A helical minibinder against cold shock-like protein CspA

The starting design was a 93-residue helical minibinder that laid its first two helices across the exposed β-sheet of CspA, a cold shock-like protein from Pseudomonadota.

Target sequence: MSLLEGSGRMGHGAFRACSCSKDESDRGSRMATGTVKWFNDAKGYGFITPDEGGEDLFAHFSAIQMNGFKTLKEGQKVSFEVVQGPKGKQASNIQAAA

Starting binder: SDEFIEKLEEHVDEIERRVQRYVENGEPERAYQVAYNNYLIWSDIYEMAEEELRLGSGKYGDTPELLEVLRRERDRIRELLERVKRRLKRLNQ

The two are predicted to dock like this:
């Protein structure tokens, strides 16, 4: 996995903790909202169901942009960027929804 | 634990249902893409757990039981992908 975040494991390369919103200006708006389907703190990953529909998006803890403890809770409302990875679309720059 | 395993199994159940719906709605190429992408994701999840168990870290709560569940769920998605691939072949004949 040559991916954007998280060294050593699935968090590499494609999953980044500090993605900014530059992709929005370069490729149009990519910001989306959704609800955390499940997230396992011990494993550091889970999935988000986009409000717009479509497939659940993989979410790695390295993609979470929150102060303090980087975790998500089932049912939590989040905003995120949708990015195209080698395994399809995934969530990046994940934040609590305003 | 058992609650986490149930969520994994339910998630793969949902993947199977969604892929089947795409096939039934005449969208077998989309069914293929969904199955393929999920196979890659769930393979990575399995490999993460396998590596953690091999290293003996215990930090992530990986157990032989969880690893077997993850392998089984990945294999469910692999079989799903193969069924869709066979369907696409027939449609392209």
């Amino acid at each position: 996995m040559s991916l954007l975040e998280g060294s050593g494991r699935m968090g590499h390369g494609a999953f980044r903790a500090c993605s900014c919103s530059k992709d929005e200006s370069d490729r149009g708006s990519r910001m989306a909202t959704g609800t955390v389907k499940w997230f396992n703190d011990a494993k550091g990953y889970g999935f988000i169901t986009p409000d717009e529909g479509g497939e659940d998006l993989f979410a790695h803890f390295s993609a979470i942009q929150m102060n303090g403890f980087k975790t998500l809770k089932e049912g939590q409302k989040v905003s995120f960027e949708v990015v195209q990875g080698p395994k399809g679309k995934q969530a990046s720059n994940i934040q609590a929804a305003a | 634990s058992d609650e986490f395993i149930e969520k994994l199994e339910e998630h793969v159940d949902e993947i199977e249902r969604r892929v089947q719906r795409y096939v039934e709605n005449g969208e077998p190429e989309r069914a293929y893409q969904v199955a393929y992408n999920n196979y890659l994701i769930w393979s990575d999840i399995y490999e993460m757990a396998e590596e953690e168990l091999r290293l003996g870290s215990g930090k992530y709560g990986d157990t032989p039981e969880l690893l077997e569940v993850l392998r089984r769920e990945r294999d469910r998605i692999r079989e799903l992908l193969e069924r869709v691939k066979r369907r696409l072949k027939r449609l392209n004949q």

On helix 1, Phe4, Lys7 and Leu8 gathered around the target's Trp38, while His11 hydrogen-bonded to target Trp38 and Asp56. From helix 2, Ile41, Trp42, Ile45 and Met48 covered an aromatic patch formed by target Tyr45, Phe47 and Phe58. Salt bridges lined the rim, including binder Arg18 to target Glu55 and binder Asp44 to target Lys87.

All structures and binding effects described here were computed, not measured. Each mutant was made from the baseline, meaning the best design up to that point.

1. Tyr22→Phe left predicted affinity about the same. This helix 1 tyrosine had only grazed target Glu55, and phenylalanine made no consistent contact, so the hydroxyl seemed to contribute little in this pose. The starting design remained the baseline.

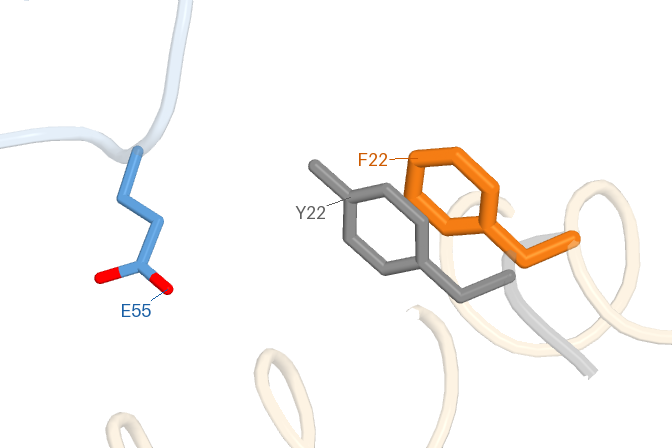
Tyr22→Phe beside target Glu55, with the old side chain gray, the new one orange and the target's residues blue. Here and below, any dashes link polar atoms that lie close in one sampled model; the description keeps to bonds found in a majority of the models.

2. With Asp62→Tyr, computed binding was essentially unchanged. The binder's loop gave up a salt bridge to target Lys43 and instead rested a ring against that lysine. It was apparently an even trade, and was not kept.

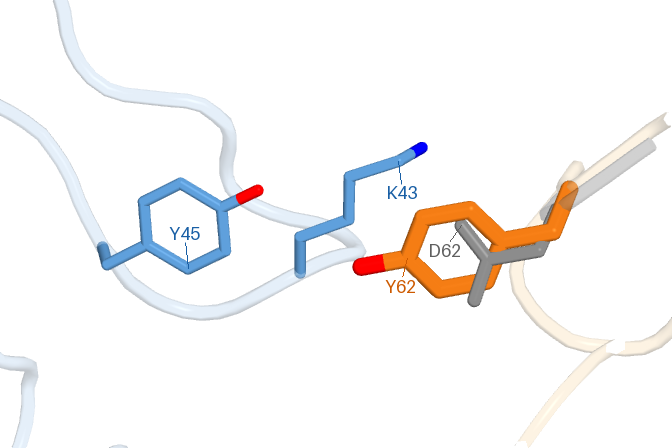
Asp62→Tyr with target Lys43 and Tyr45.

3. Phe4→Asn and Leu8→Tyr together made no real difference to predicted affinity. Asn4 lost the phenylalanine's contacts with target Trp38 and Lys43, but Tyr8 stayed against Trp38 and added a hydrogen bond to target Asn40. Binder Trp42 also reached Trp38, and binder Glu52 paired with Lys43 as the backbone hydrogen bond from binder Tyr60 disappeared. Gains and losses may have cancelled, and the baseline stood.

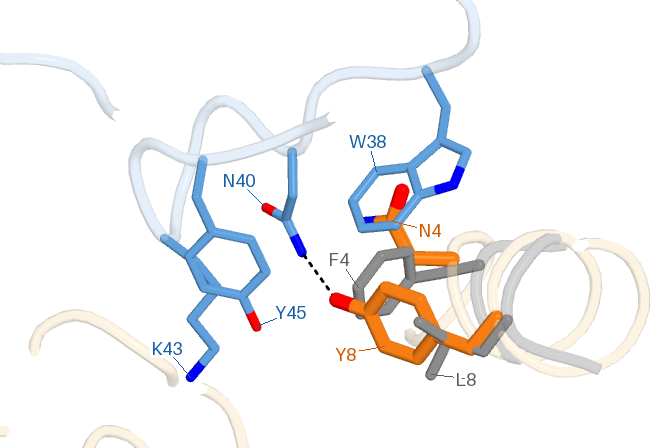
Phe4→Asn and Leu8→Tyr among target Trp38, Asn40, Lys43 and Tyr45.

4. His11→Phe with Leu40→Phe sent computed binding sharply down. His11 had lain against target Lys37 and Phe47 while making its hydrogen bonds, and Leu40, on helix 2, had touched target Lys87. The mutant could not be placed reliably on the target. Loss of the histidine's polar ring was a plausible cause, but the two changes could not be separated.

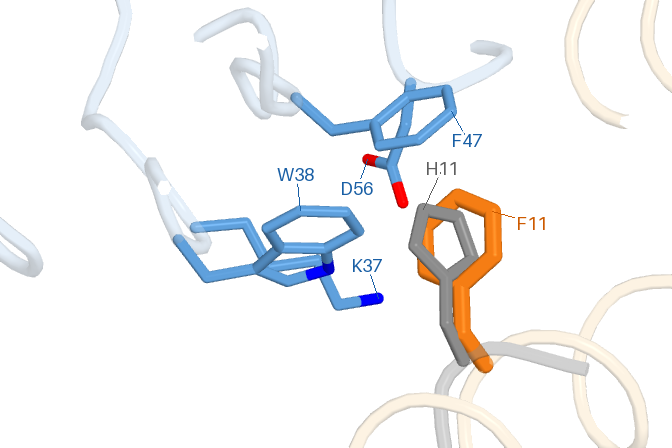
His11→Phe with target Lys37, Trp38, Phe47 and Asp56.

5. Predicted affinity fell with the loop changes Tyr60→Ser and Asp62→Trp. The contact with target Ala42 went, as did the backbone hydrogen bond and salt bridge to target Lys43. Trp62 leaned on target Tyr45 and hydrogen-bonded to it, but the binder shifted, and its Ile41 came away from target Phe58. The new contacts apparently did not repay these losses.

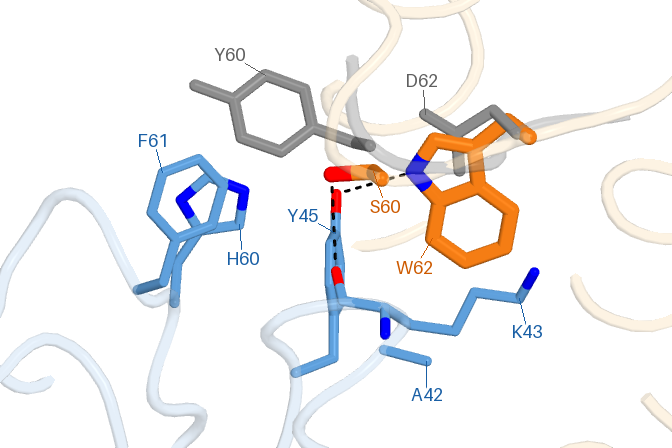
Tyr60→Ser and Asp62→Trp near target Ala42, Lys43 and Tyr45, with the old binder superposed on the new pose.

6. Phe4→Leu plus Lys7→Arg brought computed binding down. The local contacts did not explain it: Leu4 kept the phenylalanine's partners and added target Tyr45, and Arg7 still touched target Trp38 and paired with Glu74. On helix 2, however, Asn37 and Met48 lost touch with target Lys87 and Tyr45, respectively.

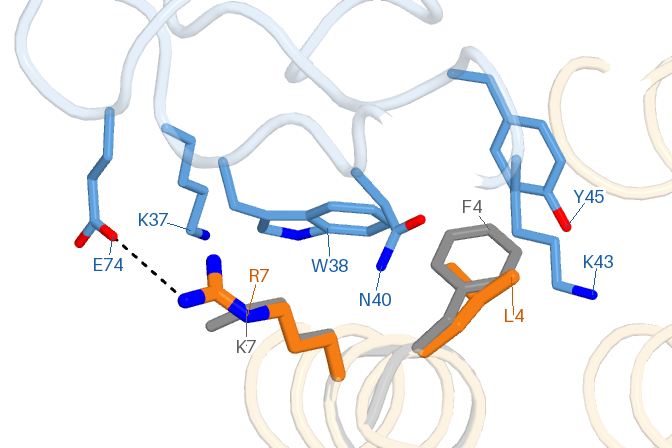
Phe4→Leu and Lys7→Arg around target Trp38, Asn40, Tyr45 and Glu74, with the old binder superposed on the new pose.

7. After Tyr22→Arg, predicted affinity held level. Despite its complementary charge, arginine only brushed target Glu55, as tyrosine had, and formed no salt bridge. Binder Met48 lost its contact with target Tyr45, and the change was dropped.

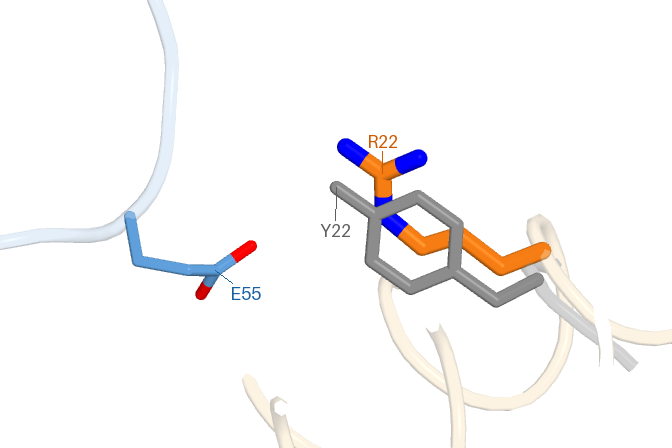
Tyr22→Arg beside target Glu55.

8. His11→Arg alone made predicted affinity fall steeply, and no trustworthy binding mode emerged. Histidine had fitted between target Lys37, Trp38, Phe47 and Asp56. A long, positively charged side chain probably suited that space poorly, particularly next to the lysine.

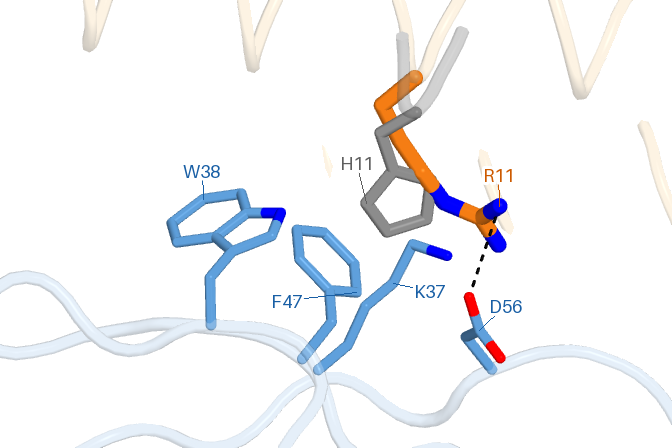
His11→Arg with target Lys37, Trp38, Phe47 and Asp56.

9. Computed binding went down with Phe4→Arg. Arginine hydrogen-bonded to target Asn40 but did not reproduce the ring's contacts with Trp38 and Lys43, and binder Lys7 also left Trp38. Covering that tryptophan seemed to matter; when Asn4 was tolerated earlier, Tyr8 may have compensated.

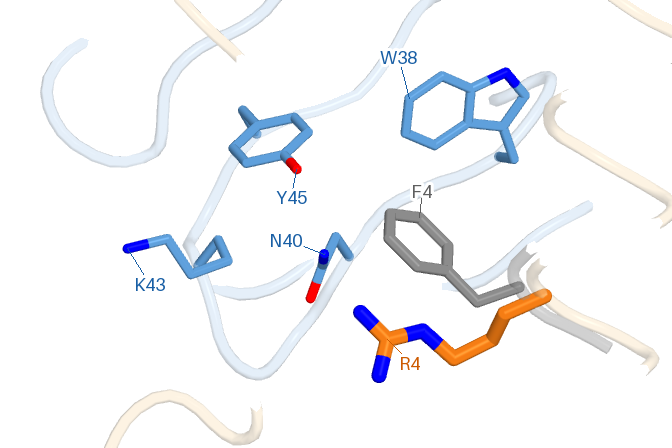
Phe4→Arg among target Trp38, Asn40, Lys43 and Tyr45.

10. Lys7→Tyr with His11→Asn caused a large fall in predicted affinity. The changes removed the charge that paired with target Glu74 and shortened the side chain that reached target Trp38 and Asp56. The modelled complex was too uncertain to show new contacts or apportion blame. The starting design was still the baseline.

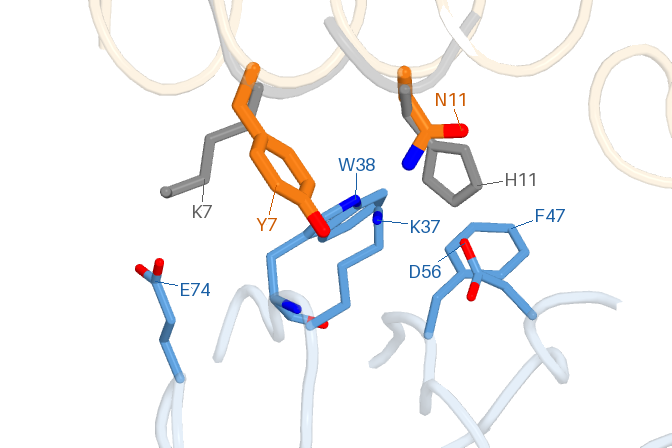
Lys7→Tyr and His11→Asn near target Trp38, Asp56 and Glu74, with the mutant superposed on the earlier design's pose.

11. Glu10→Lys with Leu66→Asp caused a large rise in predicted affinity. Neither new side chain contacted the target consistently; before, Glu10 on helix 1 had not either, and Leu66 on helix 3 had merely skimmed target Lys43. The binder settled differently, however. Its Phe4 reached target Tyr45, its Ile15 met Glu55, and its Arg18 hydrogen-bonded to the Gly54 backbone. Meanwhile, binder Lys7 let go of Glu74, and binder His11 lost its Lys37 contact and Trp38 hydrogen bond. The altered charges may have favored this pose, though neither change could be credited separately. Both entered the baseline.

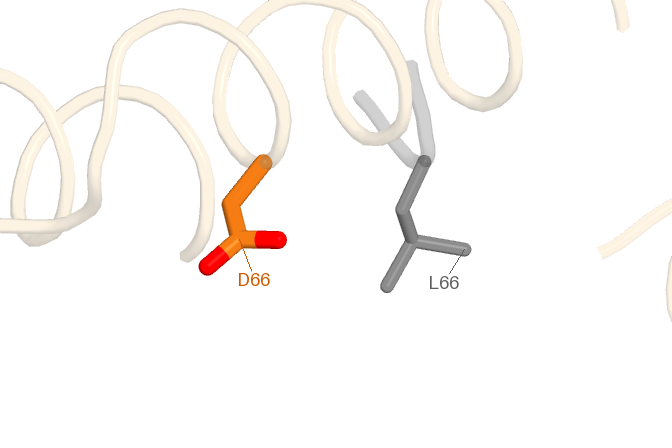
Leu66→Asp, with the old binder superposed on the new pose and no target residue near enough to draw.

12. Leu40→Glu drove computed binding far down from the new baseline. Leucine had rested against Lys87 and Gly88 in a target loop. Glutamate still touched Lys87 and hydrogen-bonded to the Gly88 backbone, but formed no salt bridge, so it may have paid to shed water with little return. Binder Tyr22 and Arg30 also lost the polar links to target Glu55 that they made in this baseline.

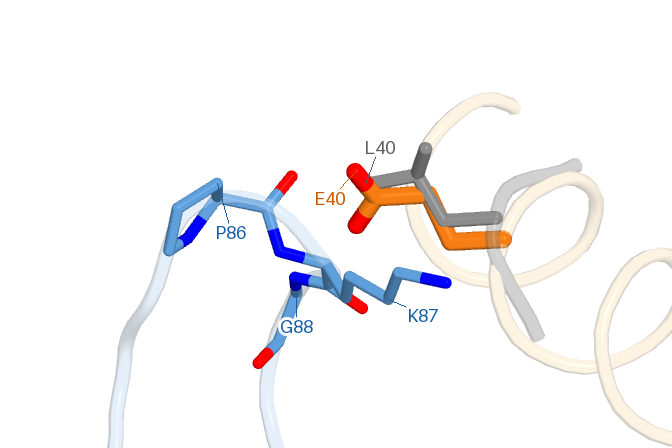
Leu40→Glu against target Pro86, Lys87 and Gly88.

13. Ile45→Met left computed binding much as it was. On helix 2, methionine kept the contacts with target Tyr45 and Phe58 and added Phe47. Binder Ile15, Tyr22 and Arg30 lost their interactions with target Glu55, perhaps offsetting the gain. Isoleucine stayed.

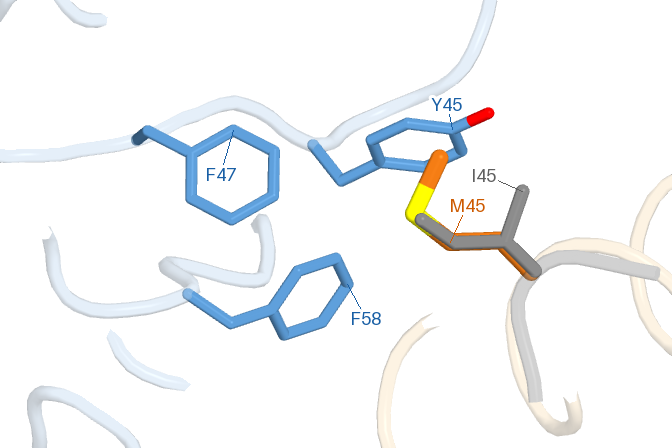
Ile45→Met over target Tyr45, Phe47 and Phe58.

14. Predicted affinity fell when His11→Val was combined with Leu40→Gln. Locally both looked reasonable: valine touched target Lys37 and Trp38 as well as Phe47, and glutamine kept leucine's contacts while hydrogen-bonding to the backbone of target Pro86. The cost may have lain at target Glu55, which lost its contact with binder Ile15 and its salt bridges to Arg18 and Arg30.

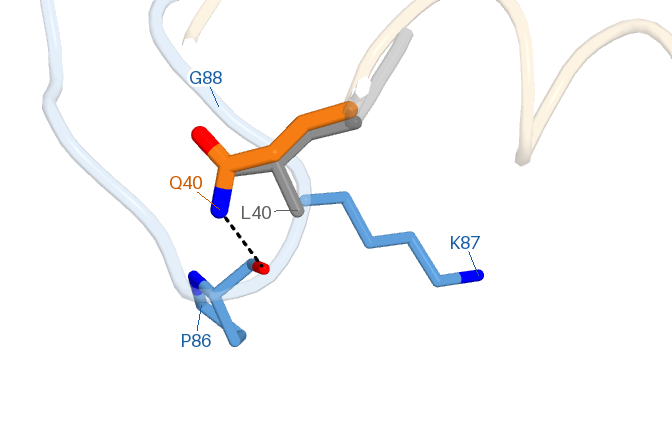
Leu40→Gln against target Pro86, Lys87 and Gly88.

15. With Glu52→Asn and Glu73→Asp, computed binding went down. The glutamates, on helices 2 and 3, had both formed salt bridges with target Lys43. Asp73 kept its bridge, whereas the shorter, neutral Asn52 scarcely reached the lysine. That loss may have contributed, although contacts with target Glu55 thinned too, and neither change was tested alone.

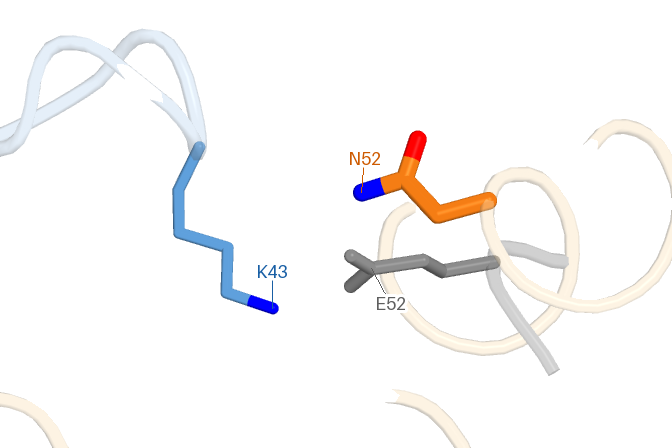
Glu52→Asn beside target Lys43.

16. With Asp44→Tyr, computed binding went up. Aspartate had formed a salt bridge with target Lys87; tyrosine stayed against that lysine and extended to target Phe58 and His60. Binder Glu47 took over the salt bridge, and binder Ile41 gained contact with target Gly88. Helix 2 thus seemed to cover more aromatic surface without sacrificing the charge pair. Tyr44 joined the baseline.

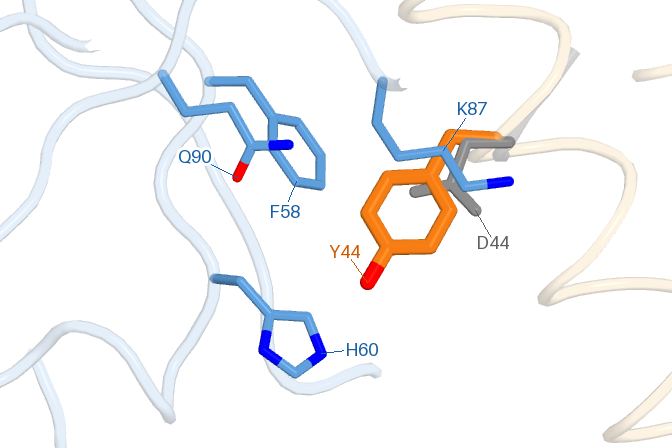
Asp44→Tyr among target Phe58, His60, Lys87 and Gln90.

17. Ile45→Phe made predicted affinity fall. Like methionine, phenylalanine added target Phe47 to the existing Tyr45 and Phe58 contacts, but binder Ile41 came off target Gly88 and binder Met48 off Phe58. The rigid, bulky ring may have propped its neighbors away from the surface.

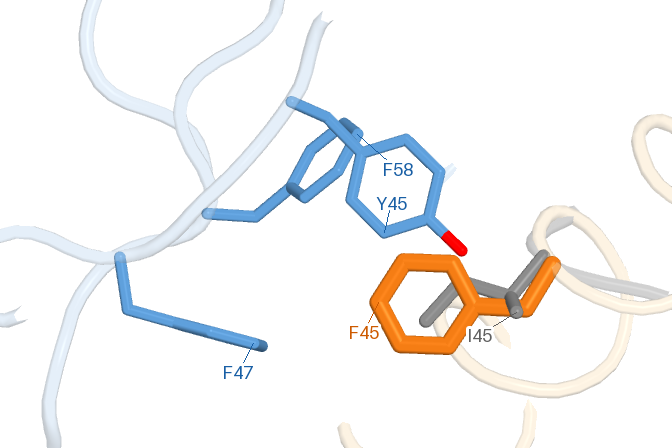
Ile45→Phe over target Tyr45, Phe47 and Phe58, with the old binder superposed on the new pose.

18. His11→Asn with Arg18→Ser left predicted affinity about level. Asn11 kept the contact with target Phe47 and hydrogen-bonded to Trp38. Ser18 lost arginine's hold on target Gly54 and replaced the Glu55 salt bridge with a hydrogen bond. Asn11 had fared far worse alongside Tyr7, so its effect probably depended on the pose or the accompanying change. Neither change was kept.

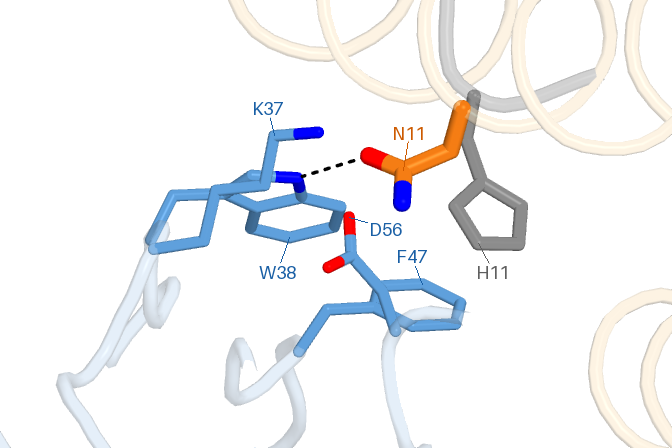
His11→Asn with target Lys37, Trp38, Phe47 and Asp56.

The best design carried Glu10→Lys, Asp44→Tyr and Leu66→Asp. Its predicted affinity was far above that of the start, and its interface was modelled with confidence.

Final binder: SDEFIEKLEKHVDEIERRVQRYVENGEPERAYQVAYNNYLIWSYIYEMAEEELRLGSGKYGDTPEDLEVLRRERDRIRELLERVKRRLKRLNQ

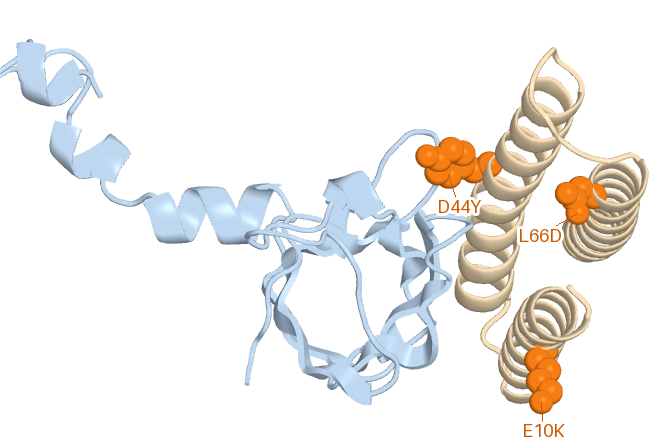
The final complex, with the target pale blue, the binder pale orange and side chains that differ from the start as orange spheres.

The predictions favored a binder that covered CspA's aromatic face with well-fitted side chains. On helix 1, that meant Phe4, Lys7 and Leu8 around target Trp38, and a compact polar residue such as histidine at position 11 against target Phe47. On helix 2, it meant aliphatic residues at 41, 45 and 48 over the target's Tyr45 and Phe58 patch, leucine at 40 against the Gly88 loop, and tyrosine at 44 reaching Phe58 and His60.

At the rim, the favored design offered Glu52 and Glu73 to target Lys43, Glu47 to target Lys87, and hydrogen-bond donors at 18 and 22 to target Glu55. Binder Lys10 and Asp66 helped as a pair, apparently indirectly. The predictions argued against arginine at binder positions 4 or 11, glutamate at 40 and phenylalanine at 45, and gave little reward for a new local contact when established ones were lost elsewhere.